Interviewer: The target is a DUF59 domain-containing protein, with this sequence: MVSTEDIYLAISDIYDPEIRVNIVDLGLIYDVKINDKNVLIKMTLTSPNCPASPEIKNNVEKTVKGLKGVESVELELIWDPPWDPSRMSEEARLELGYDVFN

The starting binder is a nanobody: QVQLVESGGALVQPGGSLRLSCAASGFSVSTAFMRWYRQAPGKEREWVAYILASYDQISYEDSVKGRFTISRDDARNTVYLQMNSLKPEDTAVYYCAKRWVTPSLSISTSWGQGTQVTVSS

In silico complex, binder last:
């Protein structure tokens, strides 16, 4: 049976082509739910007009659909709450030079 | 406690074969996300092949598909990379890695020391 950890690790080589951070460390994955062999991924992008949108979405779907024990993948793009840099891992924020709050 | 020791790197002529080994301790390779990476002189480390933890799902970077085979021996707690039809462009230090998802949903990696593969006539 596929695990959520397997899904996160499998898609962790998918990078935003404008930001040199993988989509997991970028904080784009909001939720992963597994019902038997059916996977639901709730994710966002750095902006609604991101030109890499179709490529990232297609790569996530293909990668997860290719895992043994997965029959279907549904990917929901969610825009509320919108992504912001605070969703990145602390290491990614420091690497990219973003400020720390308060 | 997590340790990864690569071995099997050598000088080989183009068209030759090598088998790399990654002996693991401190965890079980059968439940881990294991990867091979390589780093050529003056270049960034790049992904080569991996095995997923829950299933024996295997993936390869395009330039090595059909030539390299990753495998796992759970009894020996060892991951292998069989490299066939070697080319000069495969020259690199090859690294074995364990990867995992942290509680904060970030990605962590433990690396071995690397083993040098040189493909030259």
């Amino acid at each position: 049976m596929v695990s959520t950890e397997d899904i996160y690790l499998a898609i962790s080589d998918i990078y935003d082509p404008e930001i040199r951070v993988n989509i997991v460390d970028l904080g784009l994955i909001y939720d992963v739910k597994i019902n038997d062999k059916n996977v639901l991924i709730k994710m966002t992008l750095t902006s609604p007009n991101c030109p890499a949108s179709p490529e990232i979405k297609n790569n996530v779907e293909k990668t997860v659909k290719g895992l043994k024990g997965v029959e279907s993948v549904e990917l929901e793009l969610i825009w509320d709450p919108p992504w912001d840099p605070s969703r990145m891992s602390e290491e990614a924020r420091l690497e990219l030079g973003y400020d720390v709050f308060n | 406690q997590v340790q990864l020791v690569e071995s099997g790197g050598a000088l080989v002529q183009p068209g030759g074969s090598l088998r790399l080994s990654c002996a693991a301790s401190g965890f079980s390779v059968s439940t881990a996300f294991m990867r091979w990476y390589r780093q050529a002189p003056g270049k960034e480390r790049e992904w080569v092949a991996y095995i997923l933890a829950s299933y024996d799902q295997i993936s390869y970077e395009d330039s090595v598909k059909g030539r390299f085979t990753i495998s796992r021996d759970d009894a020996r707690n060892t991951v292998y990379l069989q490299m066939n039809s070697l080319k000069p462009e495969d020259t690199a230090v090859y690294y074995c890695a364990k990867r995992w998802v942290t509680p904060s949903l970030s990605i962590s990696t433990s690396w071995g020391q690397g083993t040098q593969v040189t493909v030259s006539s």

Where do they meet?

Designer: All structures and outcomes here are computed predictions, not measurements. Numbering is sequential along each chain, with no antibody scheme.

The site centres on a target helix carrying E5, D6, Y8, L9 and S12. In the binder's CDR1, F33 rests on target L9, and R35 forms a salt bridge with target D13. CDR2 reaches the target's N-terminus, D6 and the loop at L67 and K68. CDR3 lies along the helix and extends to target V24 and D25.

Interviewer: How does S106->N compare with the starting design, our incumbent?

Designer: It probably matches it, so the incumbent stays. In CDR3, serine only grazes target D25 and S89. The larger asparagine settles against S89, but that seems to add little.

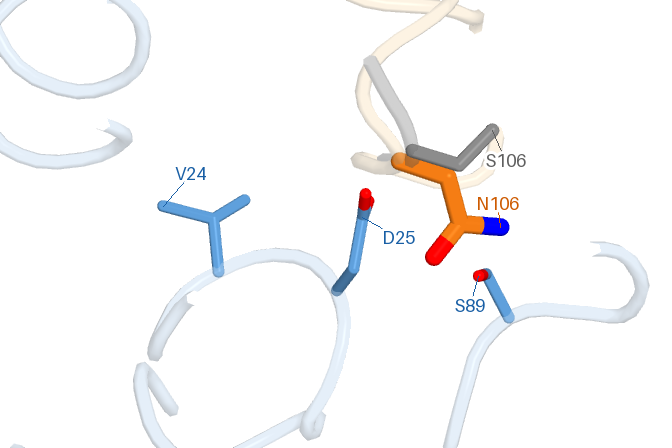
Binder S106->N near target V24, D25 and S89, with the old side chain gray, the new one orange and target residues blue. Here and below, any dashes link polar atoms that lie close in one sampled model; the text counts only contacts that most of the models share.

Interviewer: Describe the change in predicted affinity from R99->F.

Designer: Predicted affinity falls. This CDR3 arginine only brushes target L9 and S12, yet with phenylalanine the binder has no reliable placement. A rigid ring may fit poorly where a flexible chain can adapt.

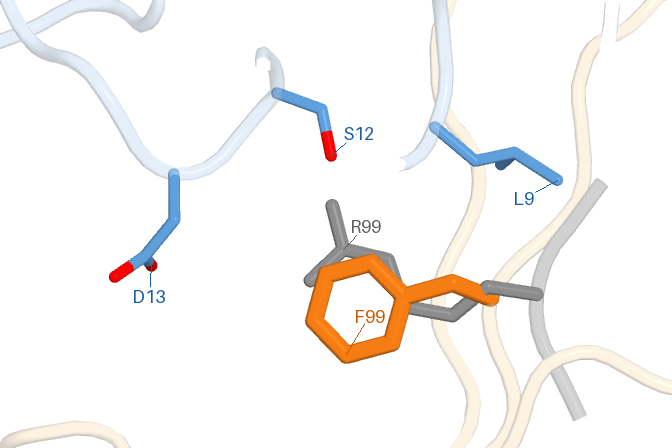
Binder R99->F, with target L9, S12 and D13.

Interviewer: Is F33->I an upgrade?

Designer: No, a predicted downgrade. The CDR1 phenylalanine makes a hydrophobic contact with target L9. Isoleucine is hydrophobic too, so shape may be the trouble, but the variant's structure is too uncertain to show its contacts.

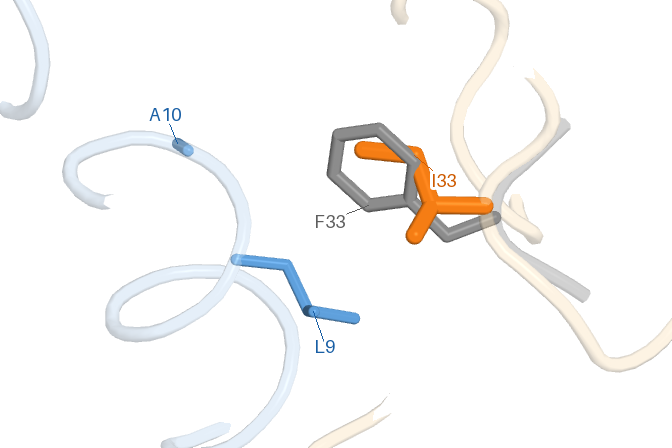
Binder F33->I, with target L9 and A10.

Interviewer: How would Q57->W change the interaction?

Designer: It is expected to weaken it greatly. The CDR2 glutamine lies against target L67 and K68, whereas tryptophan yields no dependable arrangement of the complex. Its bulky indole may be too much beside that loop.

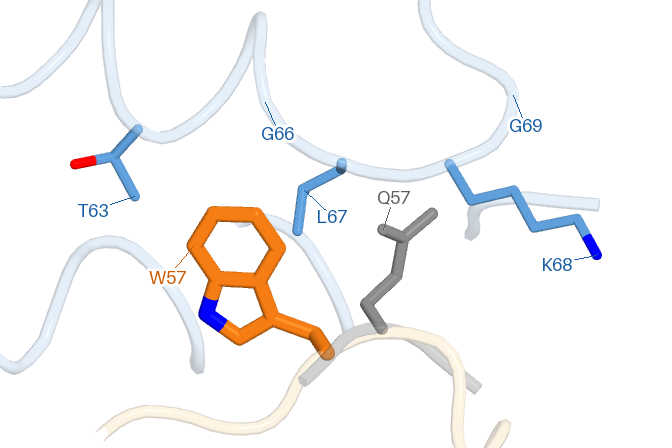
Binder Q57->W, with target T63 and G66 through G69.

Interviewer: What does Y55->I do to affinity?

Designer: It raises predicted affinity sharply, and this variant becomes the incumbent. In CDR2, tyrosine hydrogen-bonds to the backbone of target M1 and V2, and leans on both as well as K68. Isoleucine trades those contacts for target L67, while binder L52 comes to rest on target D6. A compact hydrophobic side chain may let CDR2 seat better, outweighing the lost hydrogen bonds.

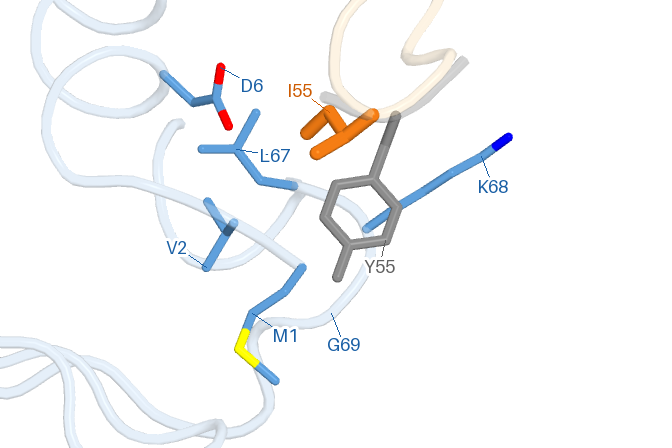
Binder Y55->I, with target M1, V2, D6, L67 and K68.

Interviewer: With I55 carried forward, evaluate Q57->A.

Designer: It probably underperforms the incumbent. There, glutamine hydrogen-bonds to the backbone of target G66 and K68 and touches L67. Alanine has no amide for those bonds and hardly reaches L67. Binder D56 also loses its backbone hydrogen bond to target K68, and a new contact between binder I55 and target D6 apparently can't compensate.

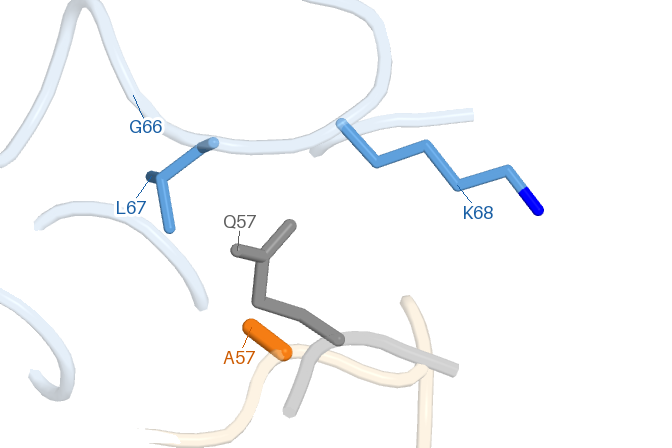
Binder Q57->A, with target G66, L67 and K68.

Interviewer: What happens to predicted affinity with I55->F?

Designer: It falls. Phenylalanine leaves target L67 for M1, V2 and K68, much where tyrosine sits, and binder D56 loses its backbone bond to target K68. Both aromatics trail isoleucine, which suggests that a ring here keeps CDR2 from its better fit.

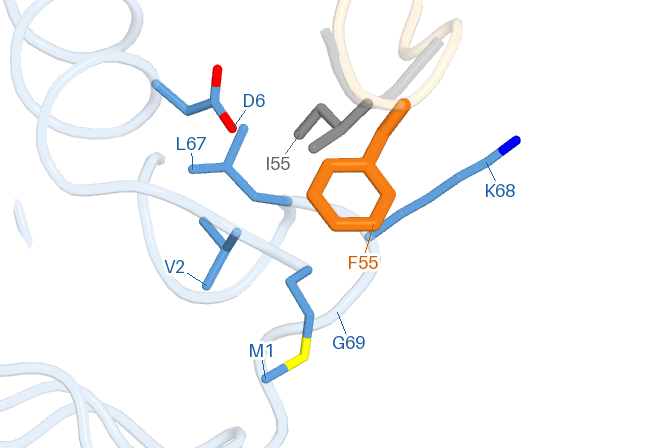
Binder I55->F, with target M1, V2, D6, L67 and K68.

Interviewer: Does F33->V count as an upgrade?

Designer: No, it is modelled as a downgrade. Valine still meets target L9. Binder R35 gains a hydrogen bond to that leucine's backbone and binder Q57 leans on target K68, but binder L52 comes off target D6. Valine and isoleucine both branch right beside the backbone, a shape that may suit position 33 poorly.

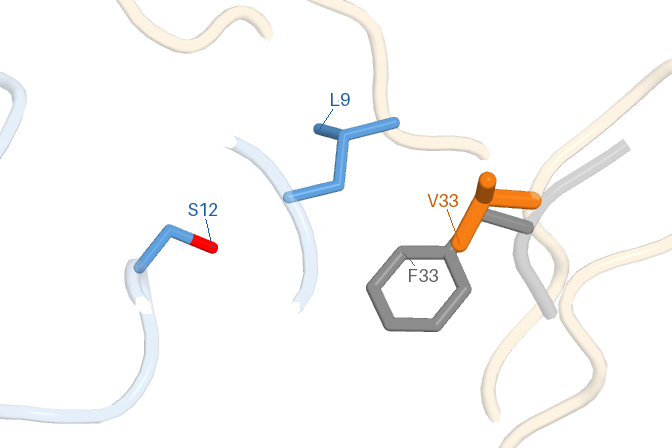
Binder F33->V, with target L9 and S12.

Interviewer: How would R99->Y alter the interaction?

Designer: It would weaken it, by prediction. In the current incumbent, arginine hydrogen-bonds to target S12 and forms a salt bridge with D13. Tyrosine does neither and only skims target L9, although binder R35 picks up a hydrogen bond to S12. As with phenylalanine, the ring may be an awkward fit.

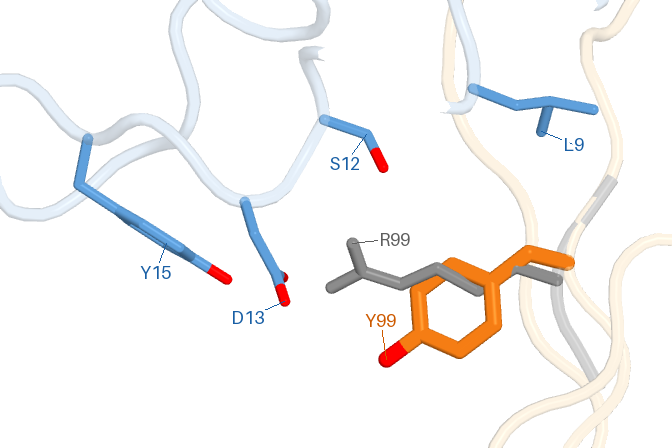
Binder R99->Y, with target L9, S12, D13 and Y15.

Interviewer: What does L105->K do to affinity?

Designer: It leaves predicted affinity about the same, so leucine stays. Either residue at this CDR3 position lies against target Y8, and the variant adds a contact between binder I55 and target V2. Lysine's long hydrocarbon stem can plausibly stand in for leucine against the ring.

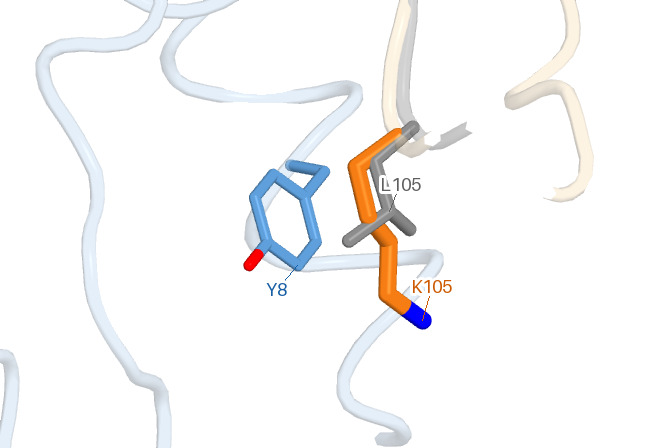
Binder L105->K, with target Y8.

Interviewer: How does I107->R fare against the incumbent?

Designer: It probably underperforms by a wide margin. This CDR3 isoleucine nestles against target S12, V24 and D25, with a backbone hydrogen bond to D25. With arginine, the binder can't be placed with any certainty. I infer that a long, charged chain disrupts a snug fit, even with an acidic residue nearby.

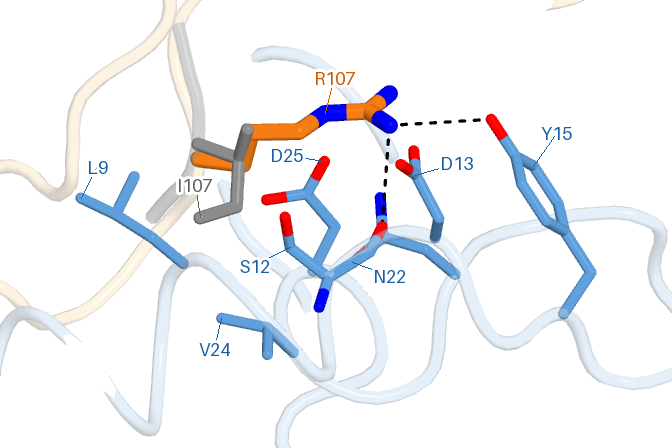
Binder I107->R, with target residues including S12, V24 and D25.

Interviewer: Describe how predicted affinity responds to Q57->V.

Designer: It drops. Valine keeps the contact with target L67 but can't make glutamine's hydrogen bonds to the G66 and K68 backbone. Binder D56 loses its bond to target K68 too, though binder I55 gains contacts with target V2 and D6. Together with alanine, this suggests that the target loop needs a polar partner here.

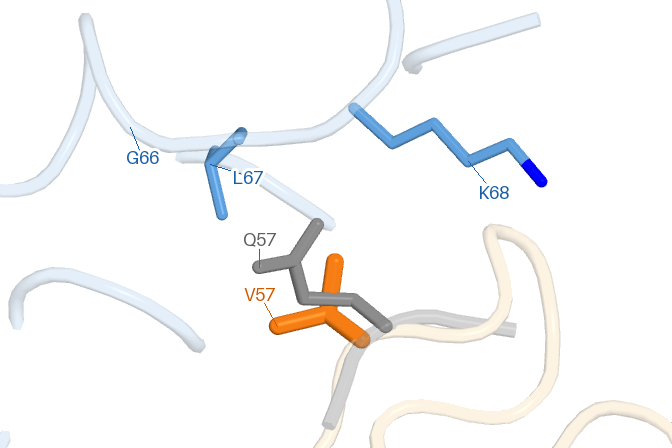
Binder Q57->V, with target G66, L67 and K68.

Interviewer: Is S54->V an upgrade?

Designer: No, a large predicted downgrade. The CDR2 serine hydrogen-bonds to target D6. Valine has no hydroxyl to offer that carboxylate and finds no lasting contact of its own. Binder I55 also slips off target L67, so the damage seems to spread along CDR2.

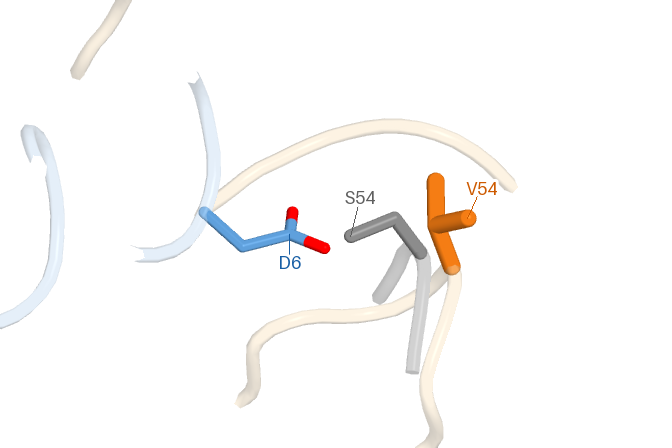
Binder S54->V, with target D6.

Interviewer: How would F33->L change the interaction?

Designer: The prediction is that it likely wouldn't, so phenylalanine stays. Leucine preserves the contact with target L9, and W47 in the binder's framework meets target D13. An aromatic ring therefore looks dispensable. Like phenylalanine, leucine branches farther from the backbone than valine or isoleucine, which may be why it is tolerated.

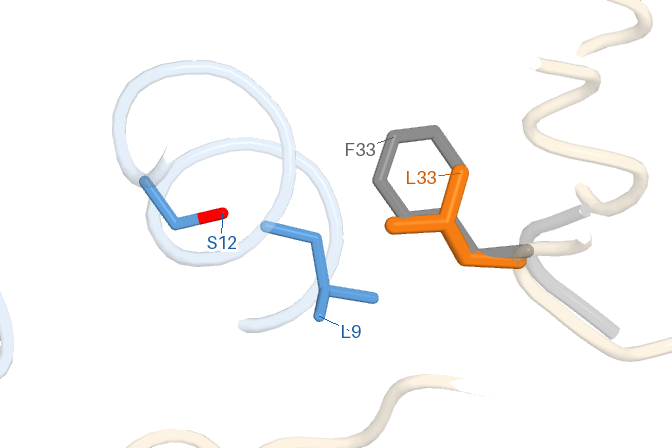
Binder F33->L, with target L9 and S12.

Interviewer: What does R99->L do to affinity?

Designer: It raises predicted affinity, making this the new incumbent. Leucine gives up arginine's hydrogen bond to target S12 and salt bridge with D13, and only lightly touches L9 and S12. Meanwhile binder W47 gains a contact with target D13, and binder I55 with target V2.

Those contacts don't fully explain it, since each also appears in a variant that merely ties. Perhaps leucine avoids the cost of partly burying a charge without bringing the bulk of phenylalanine or tyrosine.

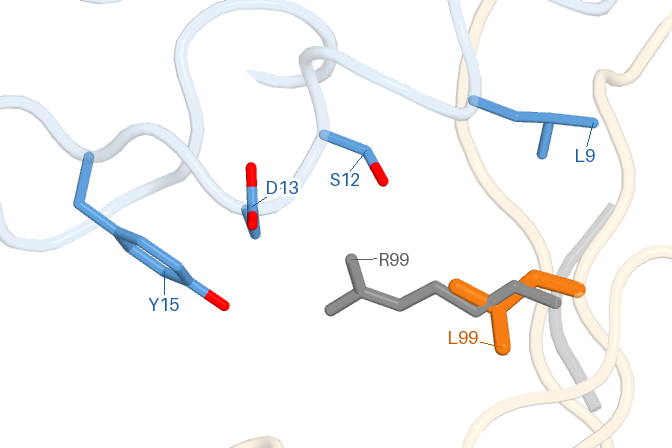
Binder R99->L, with target L9, S12, D13 and Y15.

Interviewer: With I55 and L99 in place, evaluate V101->N.

Designer: It probably underperforms the incumbent. The CDR3 valine spans target E5 and L9, while asparagine keeps only E5. A polar amide is presumably a poorer neighbour for the target's hydrophobic leucine.

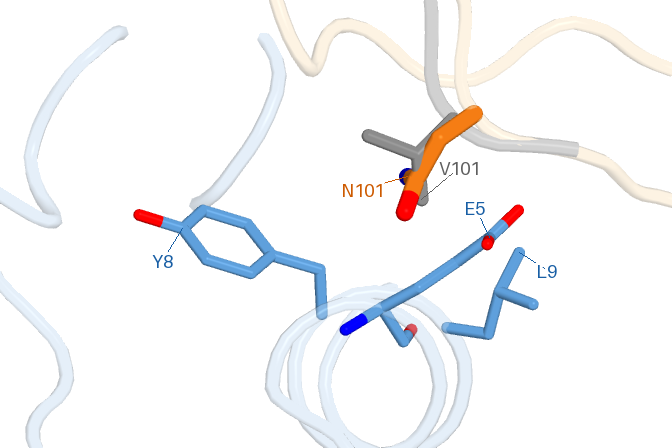
Binder V101->N, with target E5, Y8 and L9.

Interviewer: Which variant ranks highest overall?

Designer: Y55->I + R99->L, which is predicted to bind far better than the start and has a confidently modelled interface. Its sequence is: QVQLVESGGALVQPGGSLRLSCAASGFSVSTAFMRWYRQAPGKEREWVAYILASIDQISYEDSVKGRFTISRDDARNTVYLQMNSLKPEDTAVYYCAKLWVTPSLSISTSWGQGTQVTVSS

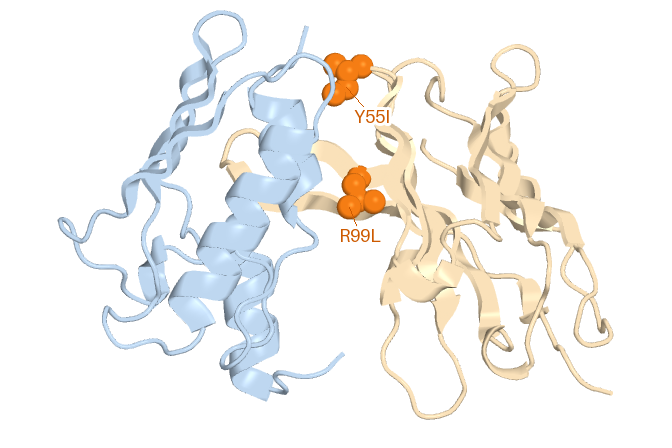
The whole final complex, with the target pale blue, the binder pale orange and the side chains from Y55->I + R99->L as orange spheres.

Interviewer: So what does this target want from a binder?

Designer: The predictions favor well-shaped hydrophobic side chains beside a few specific hydrogen bonds. In CDR2, that means serine at 54 for target D6, isoleucine at 55 against target V2 and L67, and glutamine at 57 for the backbone around target K68. Binder L52 and D56 support them by contacting target D6 and K68, respectively.

Along the helix, they favor phenylalanine or leucine at binder position 33 and valine at 101, covering target L9. Binder position 107 suits isoleucine against target S12, V24 and D25, while at 99 leucine beats even a salt-bridging arginine. Binder 105 accepts leucine or lysine, and 106 serine or asparagine. In the best variant, binder R35 also hydrogen-bonds to target S12, binder W47 rests on target D13, and binder E44 forms a salt bridge with target R20, though no mutation tests their worth.

On the binder, the predictions argue against aromatic rings at 55, 57 and 99, branching beside the backbone at 33, asparagine at 101, arginine at 107, and giving up the hydrogen-bonding side chains at 54 and 57.